Nanobody variants against a halobacterial universal stress protein

The surface covered by this nanobody centered on a strand, E91 to Y96, of a universal stress protein from Halobacteria. Beside the strand's small G93, the target's T32, V34, L95 and F106 formed a largely nonpolar patch, while acidic residues such as E40, E66 and E69 lay on neighboring helices.

Target sequence: MQYLVAVDGSESSMDALRYAVEQAAATGAEVTAVSVVVPEQFFTGGDDPPASYAAAADELVAEDVEDAEEEAQEVLDEAAEIGEKTGVEVETGLLYGEPVEVLSEFAADEDYDAIFVGHRGHSERYEGLVGSTAKEIVGRATVPVTVVR

Starting nanobody: QVQLQESGGGLVQPGGSLRLSCAASGFEFGDFGMSWVRQAPGEGREWVSGIRAFGGKTDYADSVKGRFTIARDNVKNTLYLLMDSLKSDDTAVYYCAKAVFNNERTRRYAYDSWGQGTQVTVSS

Structure prediction before any mutation:
């Protein structure tokens, strides 16, 4: 049994990881934490596209970010520390692509049993309790999705 | 349509050198990590070397470190593997692969596209 968790360094995504790890401790599942690096070919419009999913979630994304892979790796290092503290093994990795598409496809292709994502849309109350990216993942995925508040 | 085409394999004596090339098309080559993966007769696929999309950071399997060099040319959309001090154990089909998932700590990768492979034979 394996769980896939998308992390971007936000409190919401790290809460999703902590929740997934808690579930894995109970079920004996393995956990994979991924940070998505968004290739430039998926950027549309705008002067300074975000260099990574982690960079897109940070206010520093509006500035010149030169190494999206390094920023994503720093988020993954934090994710690995959560695993070490809990005794649950957390594999970490960079995942390349458009976040909604690649998370959904990777989960199916690698036989993950569930996807865990954070809710980043606290400021988007009229969109409900779930941000647009999380909603799209729920709509696209072929495996169970847990949106963690 | 992603396409990866390897070339440069061949027969070489132990201690010799080869340069493999992989021509890439159908995607933004510079935006993705790339790997060389080899498969010896009767064996599974073995990761050989990888290179990051940004910054050009490289990594190597212990069995080839110091002898092989991975490089990329993002203008020509070409991945390279320079192989020096070749040994009979290096005999394999060498594949170019487009990485979609990279766990660099454990060297675990997933690929969404593969080339056809090029044969390298090291024989006296």
């Amino acid at each position: 049994m394996q769980y896939l968790v998308a992390v971007d360094g936000s409190e919401s995504s790290m809460d999703a990881l902590r929740y997934a790890v808690e579930q894995a401790a109970a079920t004996g599942a393995e956990v994979t934490a991924v940070s998505v690096v968004v290739p430039e070919q998926f950027f549309t419009g705008g002067d300074d596209p975000p260099a990574s999913y982690a960079a897109a979630a940070d206010e520093l994304v509006a500035e010149d970010v030169e190494d999206a892979e390094e920023e994503a790796q720093e988020v993954l290092d934090e994710a690995a520390e959560i695993g070490e503290k809990t005794g649950v093994e957390v594999e970490t990795g960079l995942l390349y692509g458009e976040p909604v598409e690649v998370l959904s496809e990777f989960a199916a292709d690698e036989d993950y049993d569930a996807i865990f994502v954070g809710h980043r849309g606290h400021s988007e109350r009229y969109e409900g309790l779930v941000g647009s990216t999380a909603k799209e993942i729920v709509g696209r995925a072929t495996v169970p999705v847990t949106v963690v508040r | 349509q992603v396409q990866l085409q390897e070339s440069g394999g061949g027969l070489v004596q132990p201690g010799g050198s080869l340069r493999l090339s992989c021509a890439a098309s159908g995607f933004e080559f510079g935006d993705f990590g790339m790997s060389w993966v080899r498969q010896a007769p009767g064996e599974g696929r073995e990761w050989v070397s990888g290179i990051r999309a940004f910054g050009g950071k490289t990594d190597y399997a212990d069995s080839v470190k110091g002898r092989f060099t991975i490089a990329r040319d993002n203008v020509k959309n070409t991945l390279y593997l320079l192989m020096d001090s070749l040994k009979s154990d290096d005999t394999a089909v060498y594949y170019c692969a487009k990485a979609v998932f990279n766990n660099e700590r454990t060297r675990r990768y997933a690929y969404d596209s593969w080339g056809q492979g090029t044969q390298v034979t090291v024989s006296s």

Residues are numbered sequentially along each chain, without an antibody scheme. All structures and effects were computed rather than measured, by comparing how a structure prediction model scored each interface. Each trial mutated the working design, meaning the best nanobody up to that point.

In trial 1, F32L/V100Q was predicted to bind much more weakly than the start. F32 in CDR1 had rested against target P39 and Y96, and V100 in CDR3 had shared a backbone hydrogen bond with Y96. The variant could not be placed reliably. Either the lost ring or the added polar group might have been responsible.

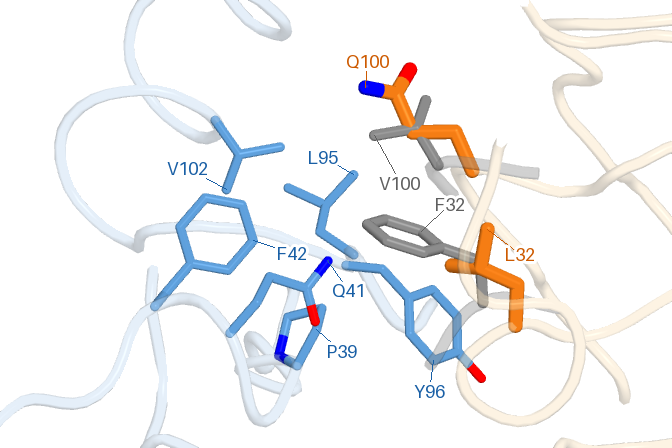
F32L/V100Q near target P39, L95 and Y96, with old side chains gray, new ones orange and target residues blue. Here and below, any dashes link polar atoms that lie close in one sampled model; the description keeps to bonds found in a majority of the models.

Trial 2, F27A/N102Y, scored above the start and became the working design. Binder position 27 still only grazed target Q41, and Y102 kept the backbone hydrogen bond to target L94. The gains lay elsewhere: binder R52 formed a salt bridge with target E69, and binder F54 and V100 met target Y96 and F106, respectively. Neither mutation could be credited separately.

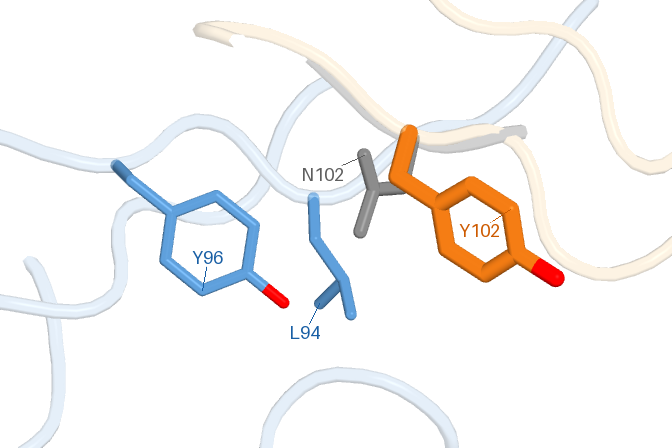
N102Y beside target L94 and Y96.

With A27F/E104L in trial 3, predicted affinity was far lower. Binder E104 had lain against target Q73, and no dependable binding mode remained. Because the starting design had accommodated F27, the likelier cause was leucine in a polar setting.

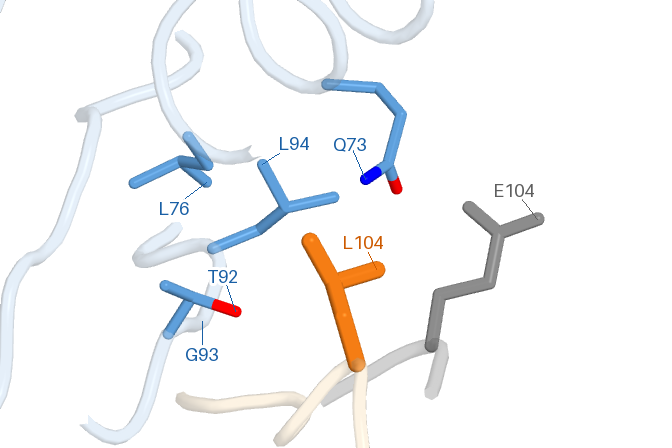
E104L near target Q73, L76 and L94.

In trial 4, F101V/R108Y was predicted to weaken binding sharply. Binder F101 had covered target T32, V34, G93, L95 and F106, while binder R108 had paired with target E91. The mutations removed both a broad nonpolar surface and a complementary charge, and the nanobody's placement became uncertain.

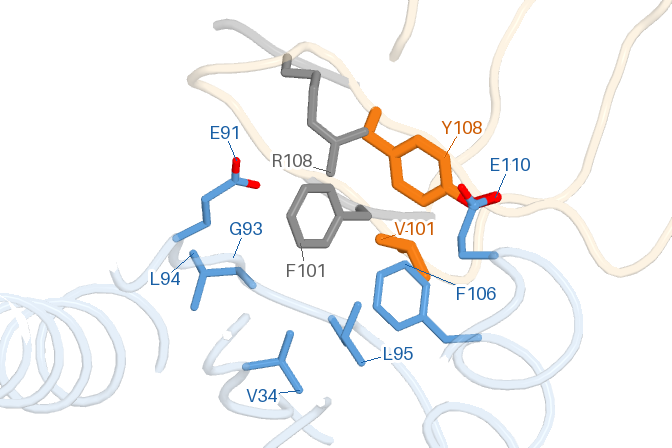
F101V/R108Y near target V34, E91, L95 and F106.

Trial 5 introduced A27L, which left predicted affinity about the same and was not kept. Like alanine, leucine only brushed target Q41, suggesting that this side chain mattered little. New links from the backbone of binder E28 to Q41, and from binder R105 to target E84, brought no clear benefit.

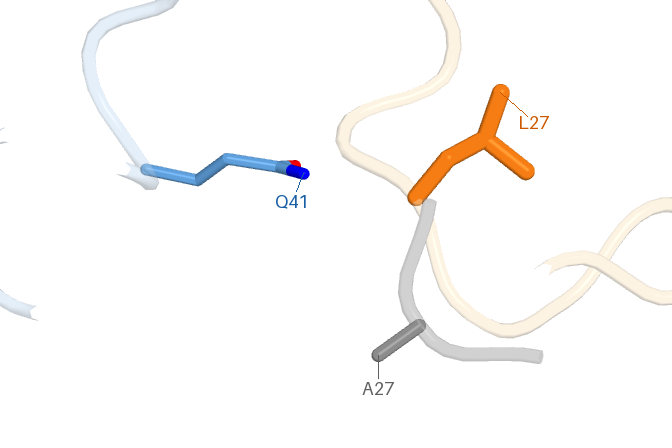
A27L beside target Q41.

A53P, in trial 6, was predicted to strengthen binding and was carried forward. This CDR2 residue stayed against target Y96. Binder R52 gained a hydrogen bond to that tyrosine, and binder F101 and Y102 gained packing with target T92 and L94, respectively. In exchange, binder D31 and F32 left target P39, and binder V100 lost its backbone bond. Proline restricts backbone rotation and may have steadied a useful loop shape.

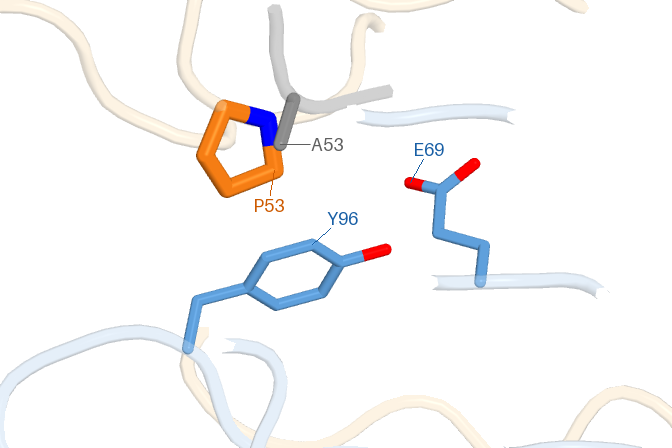
A53P near target E69 and Y96.

The F54G variant of trial 7 scored below the working design. The phenylalanine had lain against target P39 and Y96, whereas glycine made no lasting contact. Binder F101 and Y102 also lost some packing along the target strand. Binder D31 and V100 recovered their earlier contacts, apparently without making up the difference.

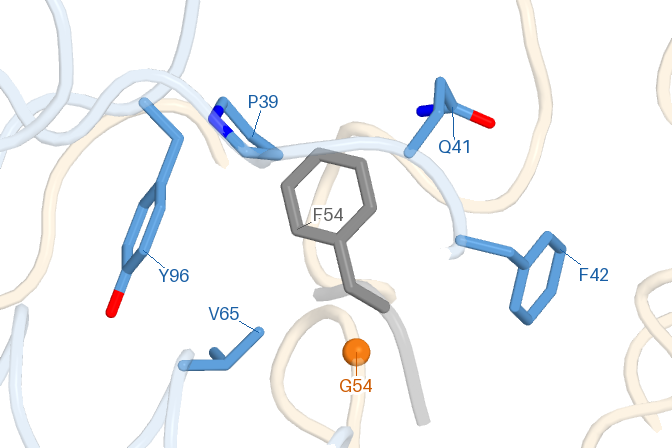
F54G near target P39, V65 and Y96.

Trial 8 tested E28P/F54G, which was predicted to bind more weakly. Binder E28 had no stable partner, and proline there merely skimmed target F42. The nanobody shifted, again without the packing of F54, and its R52 lost the hydrogen bond to target Y96. Proline at 28 thus did not appear to compensate for the missing ring.

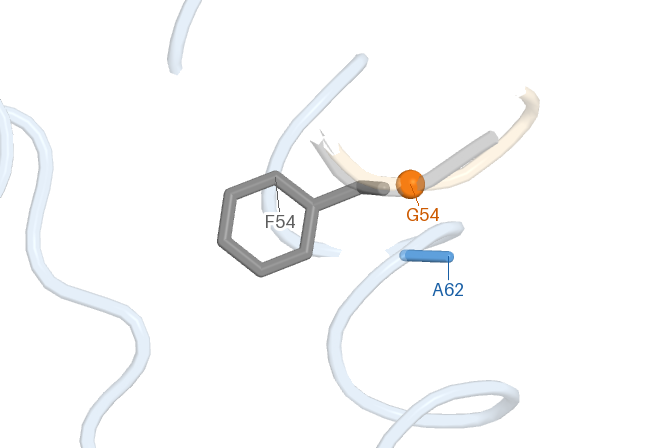
F54G near target A62, with the old binder superimposed on the new pose.

In trial 9, R52N/F101T was predicted to impair binding severely, and no convincing complex emerged. Asparagine could not reproduce the salt bridge from binder R52 to target E69, and threonine offered a small, partly polar side chain to the nonpolar patch. Either loss might have sufficed.

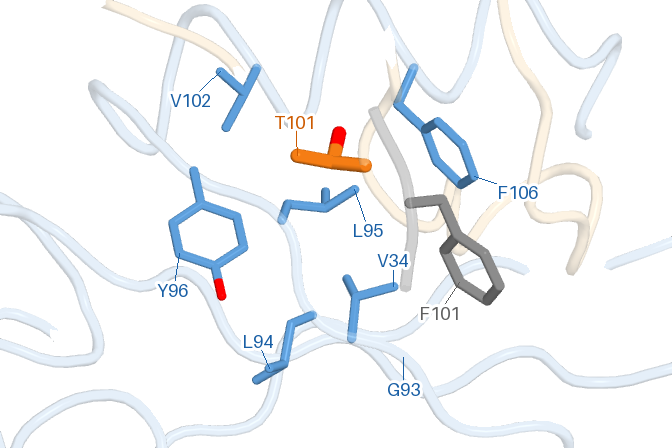
F101T near target V34, L95 and F106, with the variant superimposed on the earlier design's pose.

F101W/E104Y scored about level with the working design in trial 10 and was not adopted. Tryptophan retained most of the phenylalanine's contacts, though not those with target T32 and V34. Binder Y104 packed against target L94 and hydrogen-bonded to target Y96, while other polar contacts came and went. The patch seemed able to accept a larger aromatic ring, although the two mutations might have offset each other.

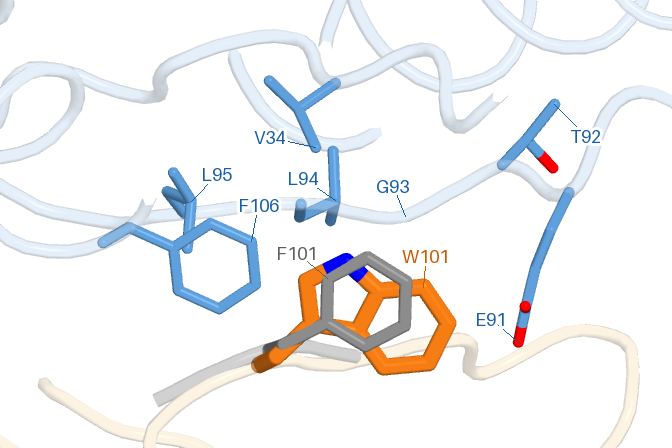
F101W near target V34, G93, L95 and F106.

Trial 11 made R52N alone, and predicted affinity was much lower. Arginine had reached both E69 and Y96 on the target, but the shorter, neutral asparagine made only a hydrogen bond to E69. Binder Y102 also lost its packing against target L94 and Y96. Charge and reach probably both mattered beside this acidic helix.

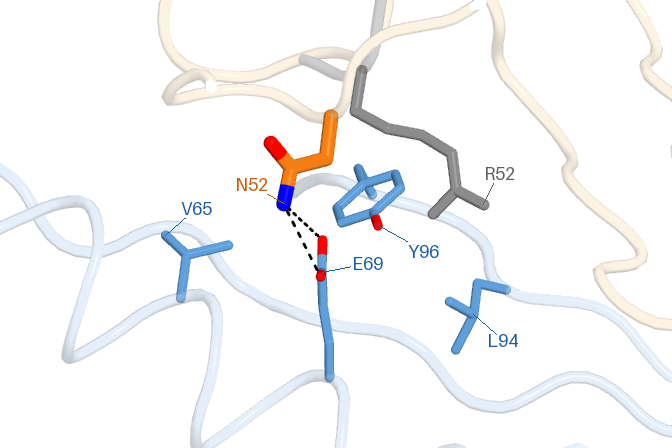
R52N near target E69 and Y96.

In trial 12, F101S/R108K scored far below the working design. The nanobody had no well-defined position on the target. Lysine preserved the positive charge that had paired with target E91, so suspicion fell mainly on serine, which could cover little of the nonpolar patch.

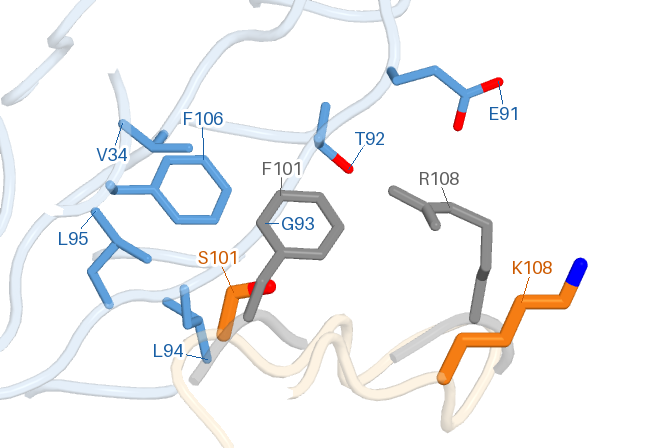
F101S/R108K near target V34, E91, L95 and F106.

F101V by itself, in trial 13, was predicted to weaken binding greatly. This single mutation was enough to leave the complex without a reliable arrangement. Valine is nonpolar but short, and it presumably could not span the target surface from T32 and V34 across G93 to F106 as the ring had.

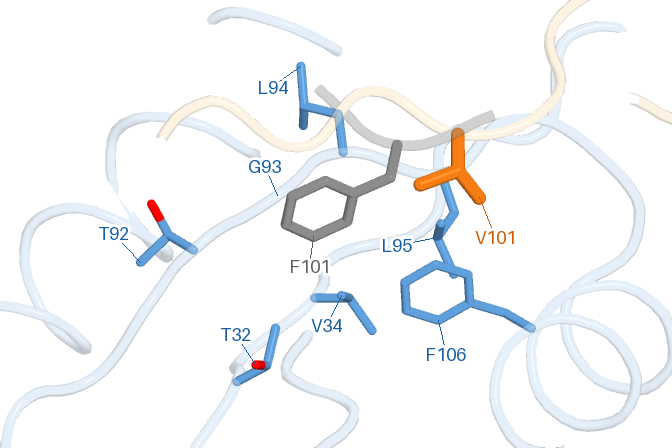
F101V near target T32, V34, G93 and F106.

Trial 14, P53I/F101L, was predicted to bind far more weakly. It replaced the proline against target Y96 and the ring on the nonpolar patch, and no trustworthy placement was found. Leucine lacks a flat aromatic face to lay over target G93, which may explain the result, but the bulkier isoleucine could also have contributed.

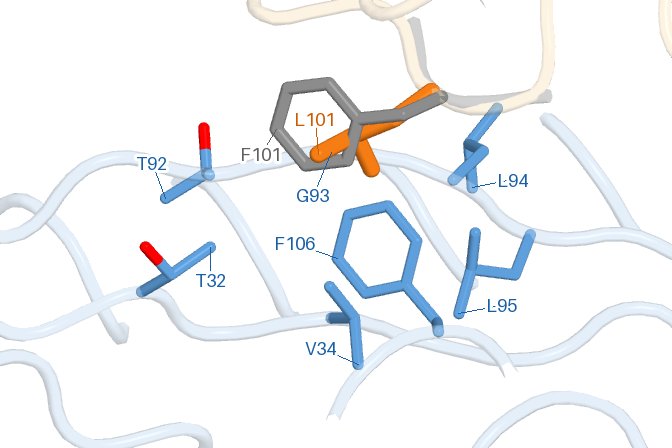
F101L near target V34, G93, L95 and F106.

For Y102D/R108M in trial 15, predicted affinity was far lower, and the binding geometry was uncertain. Binder Y102 had lain against target L94 and Y96, and binder R108 had formed a salt bridge with target E91. Besides removing those side chains, the mutations made CDR3 more negative, probably a poor match for an acidic target.

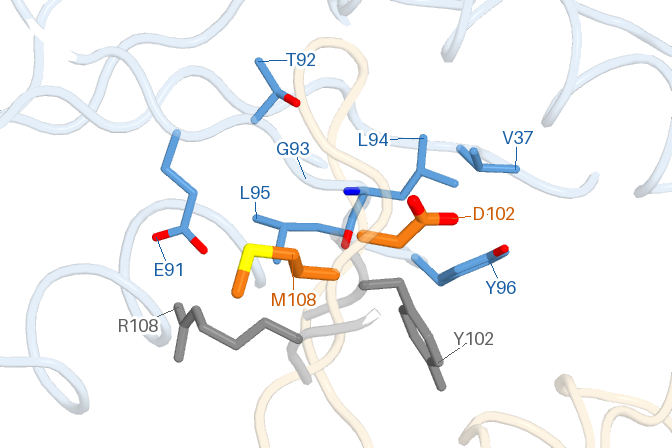
Y102D/R108M near target E91, L94 and Y96, with the variant superimposed on the earlier design's pose.

In trial 16, A110P was predicted to impair binding severely. The alanine had made only glancing contact with target F106 and E110, so lost contacts did not explain why the variant had no settled placement. Proline may have distorted the CDR3 backbone.

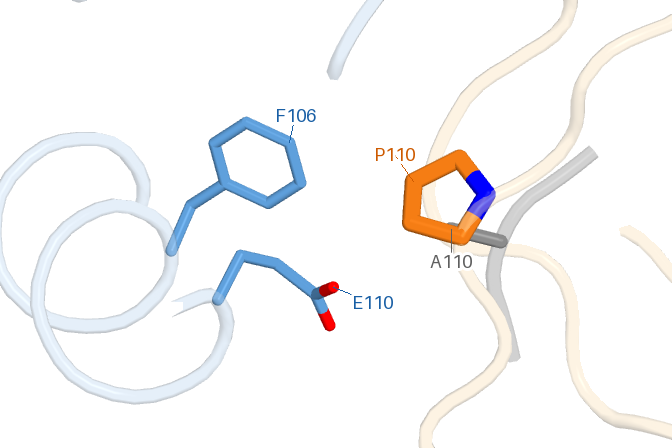
A110P beside target F106 and E110.

Trial 17, G33P/F54G, was predicted to bind more tightly and became the working design. Binder G33 had made no lasting contact, whereas proline packed against target Y96. Binder G54 gave up the ring's contacts with target P39 and Y96 and only brushed target V65 and E66. The nanobody shifted, and its E28 and D31 gained contacts along target P39 to Q41, while its R52, F101 and Y102 lost those gained in trial 6. Since F54G alone had scored below the same parent, G33P accounted for the reversal, perhaps by supplying new packing for Y96. It was not tested with F54 in place.

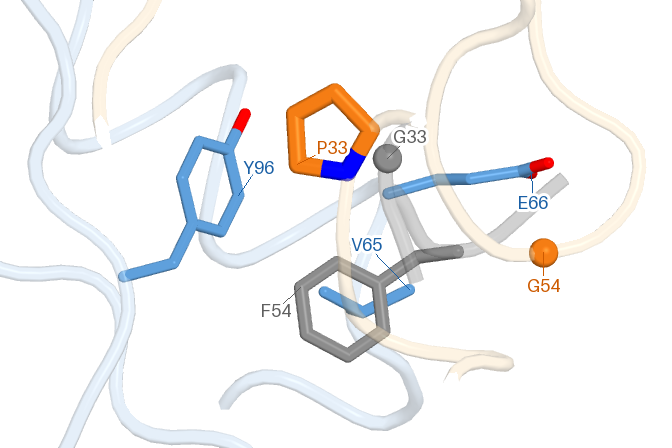
G33P/F54G near target V65, E66 and Y96, with the old binder superimposed on the new pose.

This variant was the best overall and scored far above the start. It carried F27A/G33P/A53P/F54G/N102Y.

Final nanobody: QVQLQESGGGLVQPGGSLRLSCAASGAEFGDFPMSWVRQAPGEGREWVSGIRPGGGKTDYADSVKGRFTIARDNVKNTLYLLMDSLKSDDTAVYYCAKAVFYNERTRRYAYDSWGQGTQVTVSS

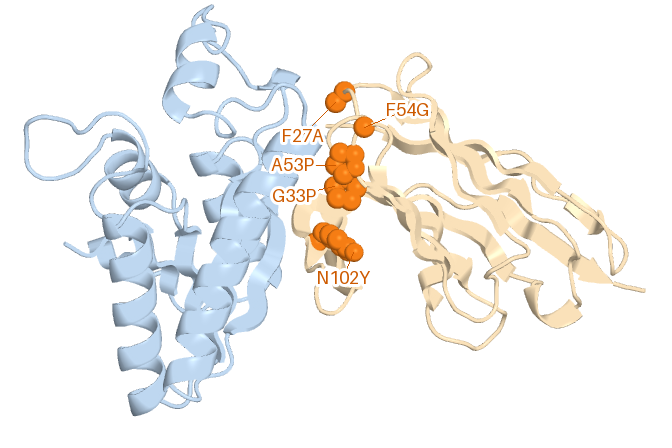
The final complex, with the target pale blue, the binder pale orange and side chains that differ from the start as orange spheres.

Taken together, the predictions favored a binder whose CDR3 paired with the target strand, through backbone hydrogen bonds from binder positions 100 and 102 to target Y96 and L94. Binder position 101 called for an aromatic ring over the patch around target G93. Phenylalanine served, tryptophan appeared tolerable, and every variant with a smaller residue scored far lower. Target Y96 was a second center of packing, surrounded in the best design by binder F32, P33 and P53. Glycine at binder position 54 was favored only alongside P33, in a complex where the backbone of binder G55 and G56 hydrogen-bonded to target E66.

Around this core, the predictions favored polar and positive partners for the target's acids: binder N103 and R108 for E91, and binder R105 for D77, although none was tested alone. Arginine was strongly preferred to asparagine at binder position 52, even though its salt bridge was not among the final contacts. Binder position 27 accepted alanine or leucine. The changes predicted to be worth avoiding in the binder were shrinking 101, removing the ring at 54 without compensation and placing proline at 110, along with the pairs F32L/V100Q, A27F/E104L and Y102D/R108M.